The target was a WYL domain-containing protein from Thermoactinomycetaceae.

Target sequence: MVDIVLQQAVRKNEPVEIIYMDNRAGAITQRQIRIYRMTAETVKAYCYERQAVRTFRRDHILAAQRGERRRGSRQ

Starting nanobody, numbered sequentially along the chain: QVQLQESGGGLVQPGGSLRLSCAASGRTFSVLLMSWFRQAPGKEREFVAVASWGGDRTFYADSVQGRFTVSRDDAKNTVYLQMNSLKPEDTAVYYCAITELRGGRIIRTYWGQGTQVTVSS

A model of the two together, with the target as the first chain:
Amino acid sequence: MVDIVLQQAVRKNEPVEIIYMDNRAGAITQRQIRIYRMTAETVKAYCYERQAVRTFRRDHILAAQRGERRRGSRQ
Amino acid sequence: QVQLQESGGGLVQPGGSLRLSCAASGRTFSVLLMSWFRQAPGKEREFVAVASWGGDRTFYADSVQGRFTVSRDDAKNTVYLQMNSLKPEDTAVYYCAITELRGGRIIRTYWGQGTQVTVSS
């Protein structure tokens, strides 16, 4: 499910909202990202919450949903 | 300073349902994620579900999607996990967690002590 959502977001050039594990202690964040490219191990994306390009580990993406920008728009 | 009280665990037959609750007390949280994790014997703790602040976005692990529903009552600082169509592989200690965020950064994560769910076949 997660991989399908990420692949669709790349194909359609749409933002995706992810739940990301920042460390192994179960700390999680919610991020809205626009993906530039994916490898088997990583996702390189603009992170709206950090206003920066970040590299995310694919195995740390716990959930994903198609999303709209949450800041400065209709939300 | 923050206390998490979990309840609703127990023994249930396969196909059954349980509703877990976790109430947070001790301070008011304005921006936070309320989540559920679980840990089965011999396994690492795994993510189950999360509700964003205000409860308008919810996310689920693939293994529980369509069977579990997370919700929250912000007035009571309480998160719920409705678990339907339970399977033996759902047997685990379920943990409530609250992640306090500021500017997209984790300030603190608080953990409950856990509640046992046993699905006996």

All structures and outcomes here come from computational prediction, not from measurements of binding.

## Variant 1: positions 55 and 106

Gly55Arg with Ile106Pro was predicted to be helpful, and the variant became the parent. In CDR2, Gly55 had made no stable contact, whereas the positively charged arginine formed salt bridges with target Glu17 and Glu68. In CDR3, proline kept the isoleucine's packing against target Asp22 and Thr29 but lost Ala27. Binder Ser52 also gained a hydrogen bond to target Gln30. Charge pairing was a plausible source of the gain, although the mutations were not separated.

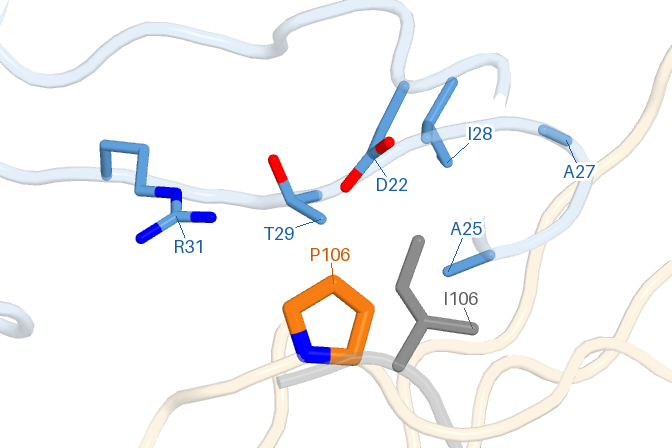
Ile106Pro near target Asp22, Ala27 and Thr29, with the old side chain in gray, the new one in orange and target residues in blue. Throughout, dashed lines are the polar contacts of just the one model drawn; the text goes by what most predictions agree on, which may be fewer bonds.

## Variant 2: positions 33 and 55

Combining Leu33Ala and Arg55Gly made the modelled interaction much weaker. Leu33, in CDR1, had rested against Thr29 and Gln30 on a target strand, which the short alanine no longer reached. Glycine removed both salt bridges at position 55, and binder Ser52 lost its bond to target Gln30. Either mutation could have contributed.

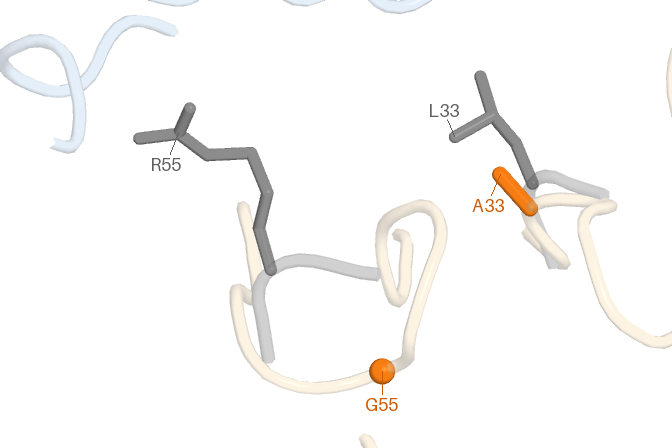
Arg55Gly and Leu33Ala, with the old binder laid onto the new pose and no target residue close enough to draw.

## Variant 3: positions 52 and 59

Ser52Met and Phe59Tyr, both in CDR2, were together predicted to be very harmful. The nanobody could no longer be placed reliably. In the parent, Ser52 had hydrogen-bonded to target Gln30, and Phe59 had lain against target Glu17, Ile19, Gln30, Ala63 and Gln65. Methionine lacks the serine hydroxyl, while tyrosine adds one to a closely surrounded ring, so either might have disrupted the fit.

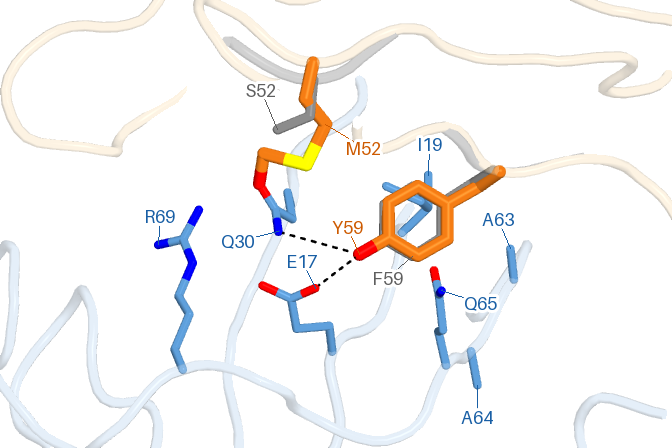
Phe59Tyr and Ser52Met, with target residues including Glu17, Ile19, Gln30 and Gln65.

## Variant 4: positions 59 and 106

The modelled interaction weakened greatly with Phe59Tyr and Pro106Leu. No dependable binding arrangement emerged to show what replaced the Phe59 contacts or the packing of Pro106 against target Asp22 and Thr29. The recurrence of Phe59Tyr suggested that its hydroxyl was poorly accommodated, without proving it.

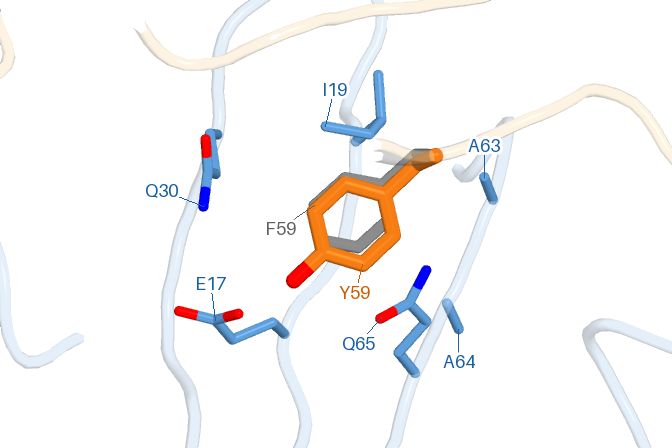
Phe59Tyr laid onto the parent's pose, near target Glu17, Ile19, Gln30 and Ala63.

## Variant 5: positions 33 and 109

Leu33Ile plus Thr109Ile was predicted to be strongly harmful. Binder Ile33 retained the leucine's contacts with target Thr29 and Gln30 and added Ile28. In CDR3, Ile109 packed against target Gly26 and Ala27, which threonine had only grazed. Binder Arg57 and Thr99 also gained polar contacts, so the contacts did not explain the loss.

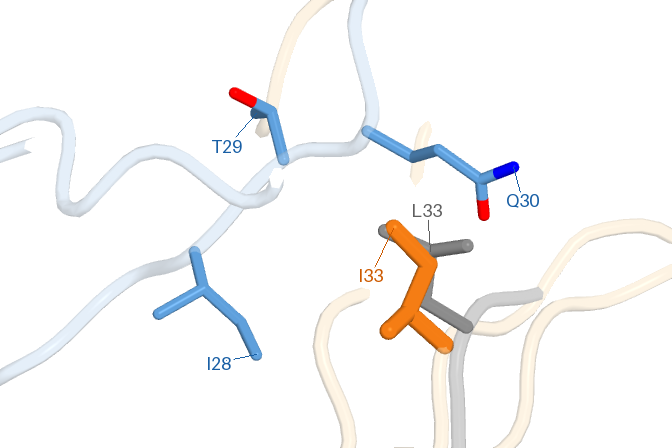
Leu33Ile beside target Ile28, Thr29 and Gln30.

## Variant 6: positions 35 and 55

With Ser35Lys and Arg55Thr, the modelled interaction became far weaker. The position of the nanobody was left uncertain. Ser35, in CDR1, had only brushed target Ile28, a nonpolar neighbour likely to suit a long, charged lysine poorly. Neutral threonine could not replace the salt bridges from Arg55 to target Glu17 and Glu68.

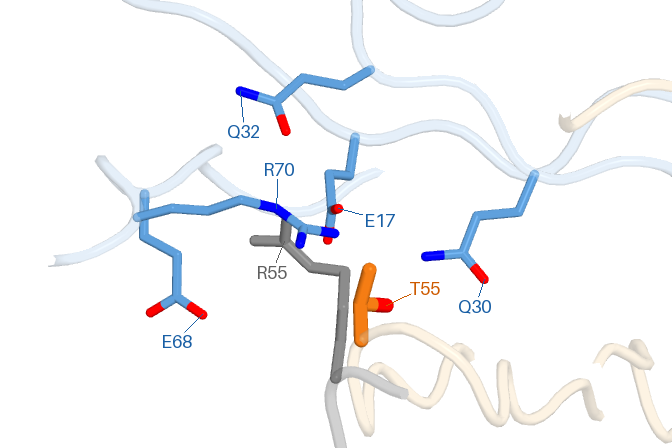
Arg55Thr laid onto the parent's pose, with target residues including Glu17 and Glu68.

## Variant 7: position 54

Gly54Ile alone strengthened the modelled interaction and was carried forward. This CDR2 glycine had lacked a lasting contact, but isoleucine packed against target Gln30 and hydrogen-bonded to it through the binder backbone. Binder Arg55 gained a salt bridge to target Glu49, and framework Asp62 bonded to the backbone of target Val2, although binder Val50 lost contact with target Ile28. The branched side chain may have both added packing and steadied the loop.

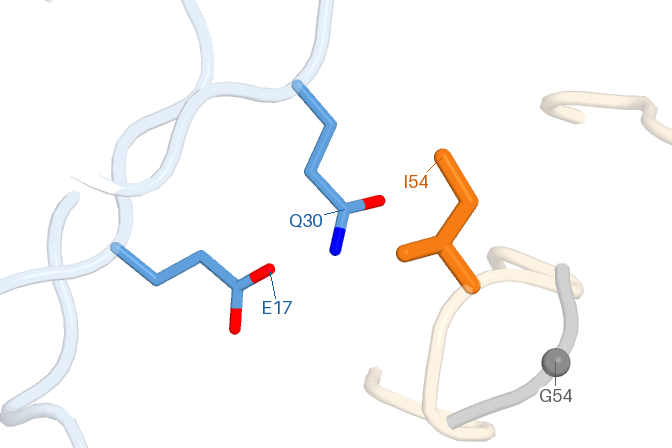
Gly54Ile near target Glu17 and Gln30.

## Variant 8: position 59

On its own, Phe59Val was predicted to be very harmful. It yielded no trustworthy model of the complex. Valine is hydrophobic but probably too small to span the strand surface that the ring had covered, from target Glu17 and Ile19 to Gln30, Ala63 and Gln65.

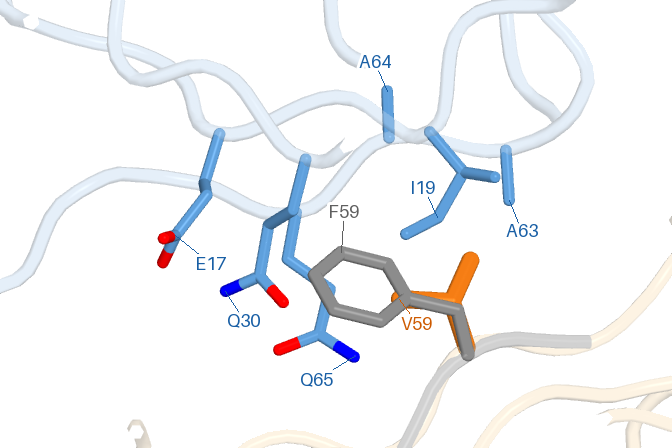
Phe59Val laid onto the parent's pose, near target Glu17, Ile19, Gln30, Ala63 and Gln65.

## Variant 9: positions 54 and 57

The modelled interaction grew weaker with Ile54Val and Arg57Thr. Valine still packed against target Gln30, but the backbone hydrogen bond disappeared. Arg57, also in CDR2, had formed a salt bridge with target Glu17 and bonded to the backbone of target Arg66; threonine bonded to Gln30 instead. That bond and new contacts from binder Thr99 apparently did not make up for the losses.

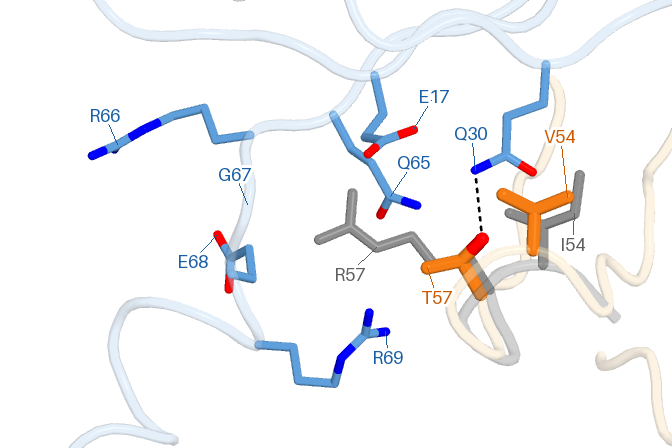
Arg57Thr and Ile54Val, with target residues including Glu17, Gln30 and Arg66.

## Variant 10: positions 59 and 109

Phe59Asn with Thr109Pro was predicted to do substantial harm. The complex could not be modelled with confidence. A small, polar asparagine was unlikely to reproduce the ring's packing around target Ile19 and Ala63. Thr109 had made only marginal contact with target Gly26 and Ala27, but proline might also have distorted CDR3.

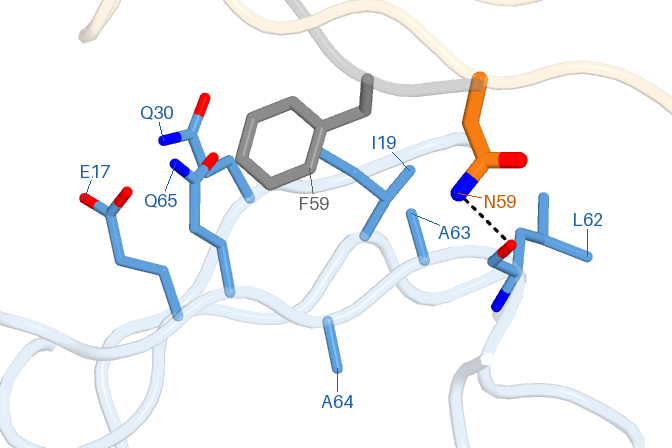
Phe59Asn with target residues including Ile19, Gln30 and Ala63.

## Variant 11: position 55

Reverting only Arg55Gly weakened the modelled interaction. The arginine's salt bridges to target Glu17 and Glu49 vanished, and glycine made no stable contact, although binder Val50 regained target Ile28. This isolated a contribution from Arg55, most likely through its positive charge.

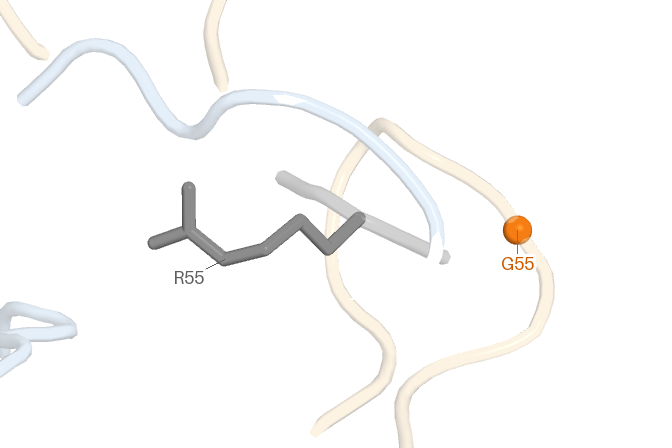
Arg55Gly, with the old binder laid onto the new pose and no target residue close enough to draw.

## Variant 12: position 33

A much weaker modelled interaction followed from Leu33His. Leucine had packed along target Ile28, Thr29 and Gln30, whereas histidine only skimmed Ile28 and Gln30. Binder Ile54 also lost its backbone bond to target Gln30, and binder Arg55 its salt bridge to target Glu49. The flat, polar ring probably fitted this strand poorly and shifted CDR2.

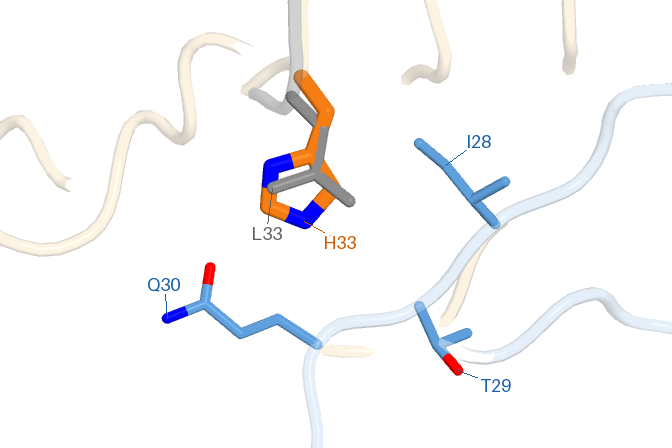
Leu33His beside target Ile28, Thr29 and Gln30.

## Variant 13: positions 54 and 107

Ile54Thr and Ile107Tyr were jointly predicted to be very harmful. The smaller, polar threonine hardly met target Gln30 and lacked the backbone bond. CDR3 position 107 made no stable contact before or after. Binder Phe59 lost target Gln30 while gaining Ala64, and framework Phe47 lost target Ile19. These changes pointed towards position 54, but an indirect effect of Tyr107 remained possible.

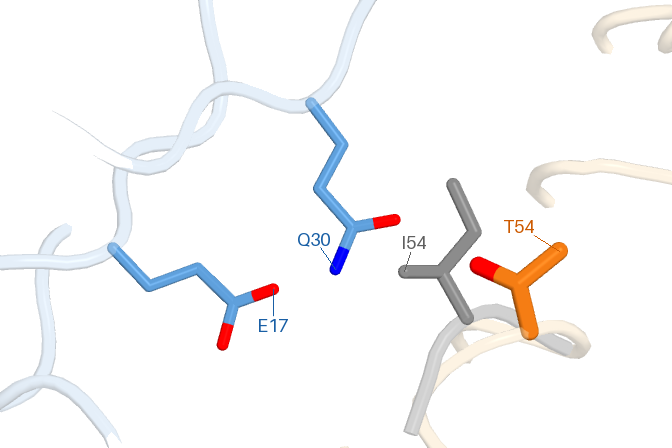
Ile54Thr near target Glu17 and Gln30.

## Variant 14: positions 35 and 54

Introducing Ser35Phe and Ile54Tyr greatly weakened the modelled interaction. Phenylalanine packed against target Ile28, which serine had scarcely reached, but tyrosine kept neither of the isoleucine's contacts with target Gln30. Binder Leu33 lost target Ile28, and binder Arg55 lost target Glu17. One or both bulky rings may have displaced the nanobody, outweighing new CDR3 hydrogen bonds.

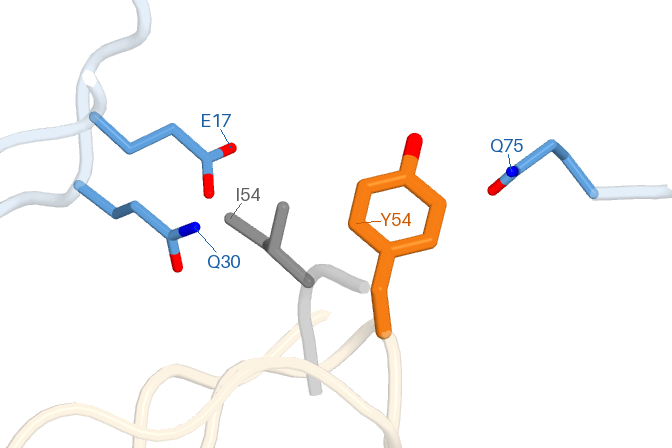
Ile54Tyr with target Glu17, Gln30 and Gln75.

## Variant 15: positions 104 and 106

Gly104Ser with Pro106Tyr was predicted to be helpful, and this variant became the parent. Gly104 had only grazed target Arg31, whereas serine packed against Glu49. Tyrosine exchanged the proline's contact with target Thr29 for one with Ala27. Framework Phe37 and CDR3 Thr109 also engaged target Gly26, through packing and a backbone hydrogen bond respectively. A better fit to this target loop may explain the gain, which could not be assigned to either mutation.

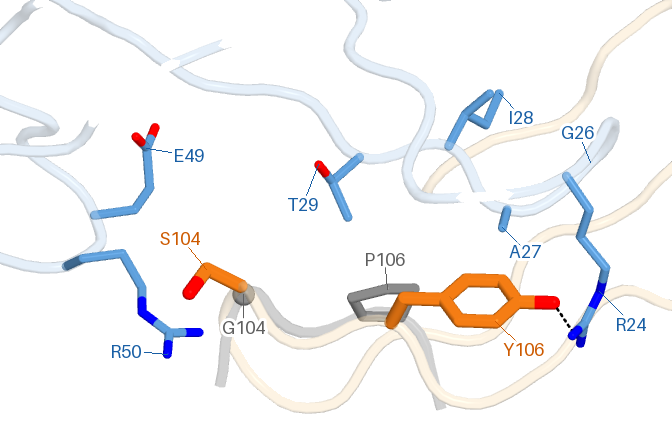
Pro106Tyr and Gly104Ser, with target residues including Gly26, Ala27, Thr29 and Glu49.

## Variant 16: position 30

Ser30Gly was predicted to be harmful. Neither residue at this CDR1 position held a contact with the target. However, binder Ile54 lost both interactions with target Gln30 and binder Arg55 lost its salt bridge to target Glu17, while binder Trp53 came to rest on Gln30. The more flexible glycine may have unsettled the neighbouring CDR2.

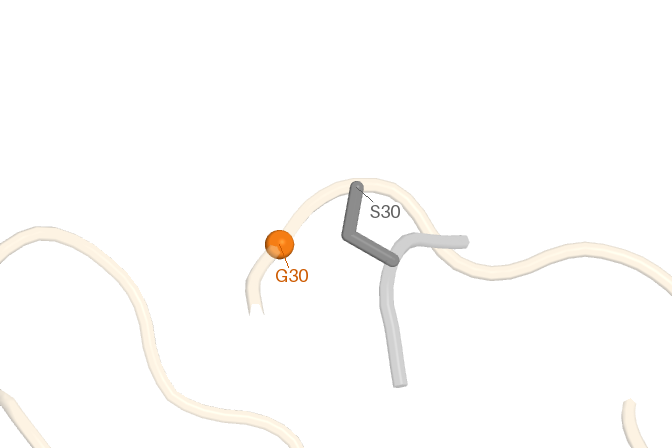
Ser30Gly, with no target residue close enough to draw.

## Final design and target preferences

Variant 15 was the best design, with a confidently modelled interaction far stronger than that of the start. Its net mutations were Gly54Ile, Gly55Arg, Gly104Ser and Ile106Tyr.

Final sequence: QVQLQESGGGLVQPGGSLRLSCAASGRTFSVLLMSWFRQAPGKEREFVAVASWIRDRTFYADSVQGRFTVSRDDAKNTVYLQMNSLKPEDTAVYYCAITELRGSRYIRTYWGQGTQVTVSS

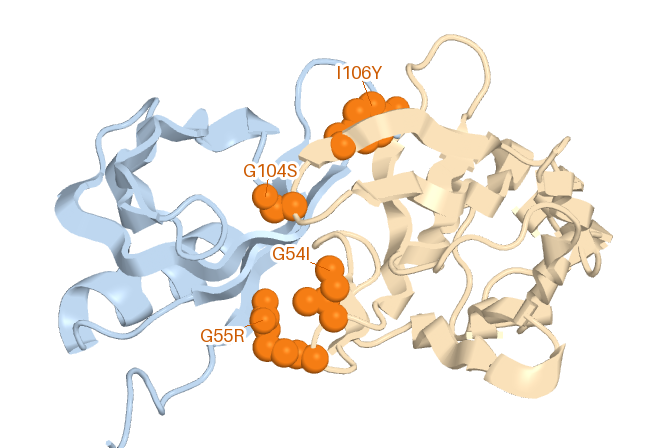
The final complex, with the target in pale blue, the binder in pale orange and side chains that differ from the start as orange spheres.

The predictions favored an interface carried largely by CDR2. Binder position 59 called for phenylalanine over the strand surface around target Ile19 and Ala63, and position 54 for isoleucine against target Gln30. Arginine suited position 55, pairing with target Glu17 and Glu49. Arg57, which also paired with Glu17, and Ser52, which bonded to Gln30, appeared worth keeping, although neither was changed alone. Elsewhere on the binder, the predictions favored Leu33 against target Ile28, and Ser104 with Tyr106 as a pair near target Glu49 and Ala27.

They argued against replacing binder Phe59 or Leu33, removing the charge at position 55 and placing glycine at position 30. Large residues at binder position 35 also looked risky, on evidence from double mutants only. Added contacts did not by themselves ensure a stronger predicted interaction.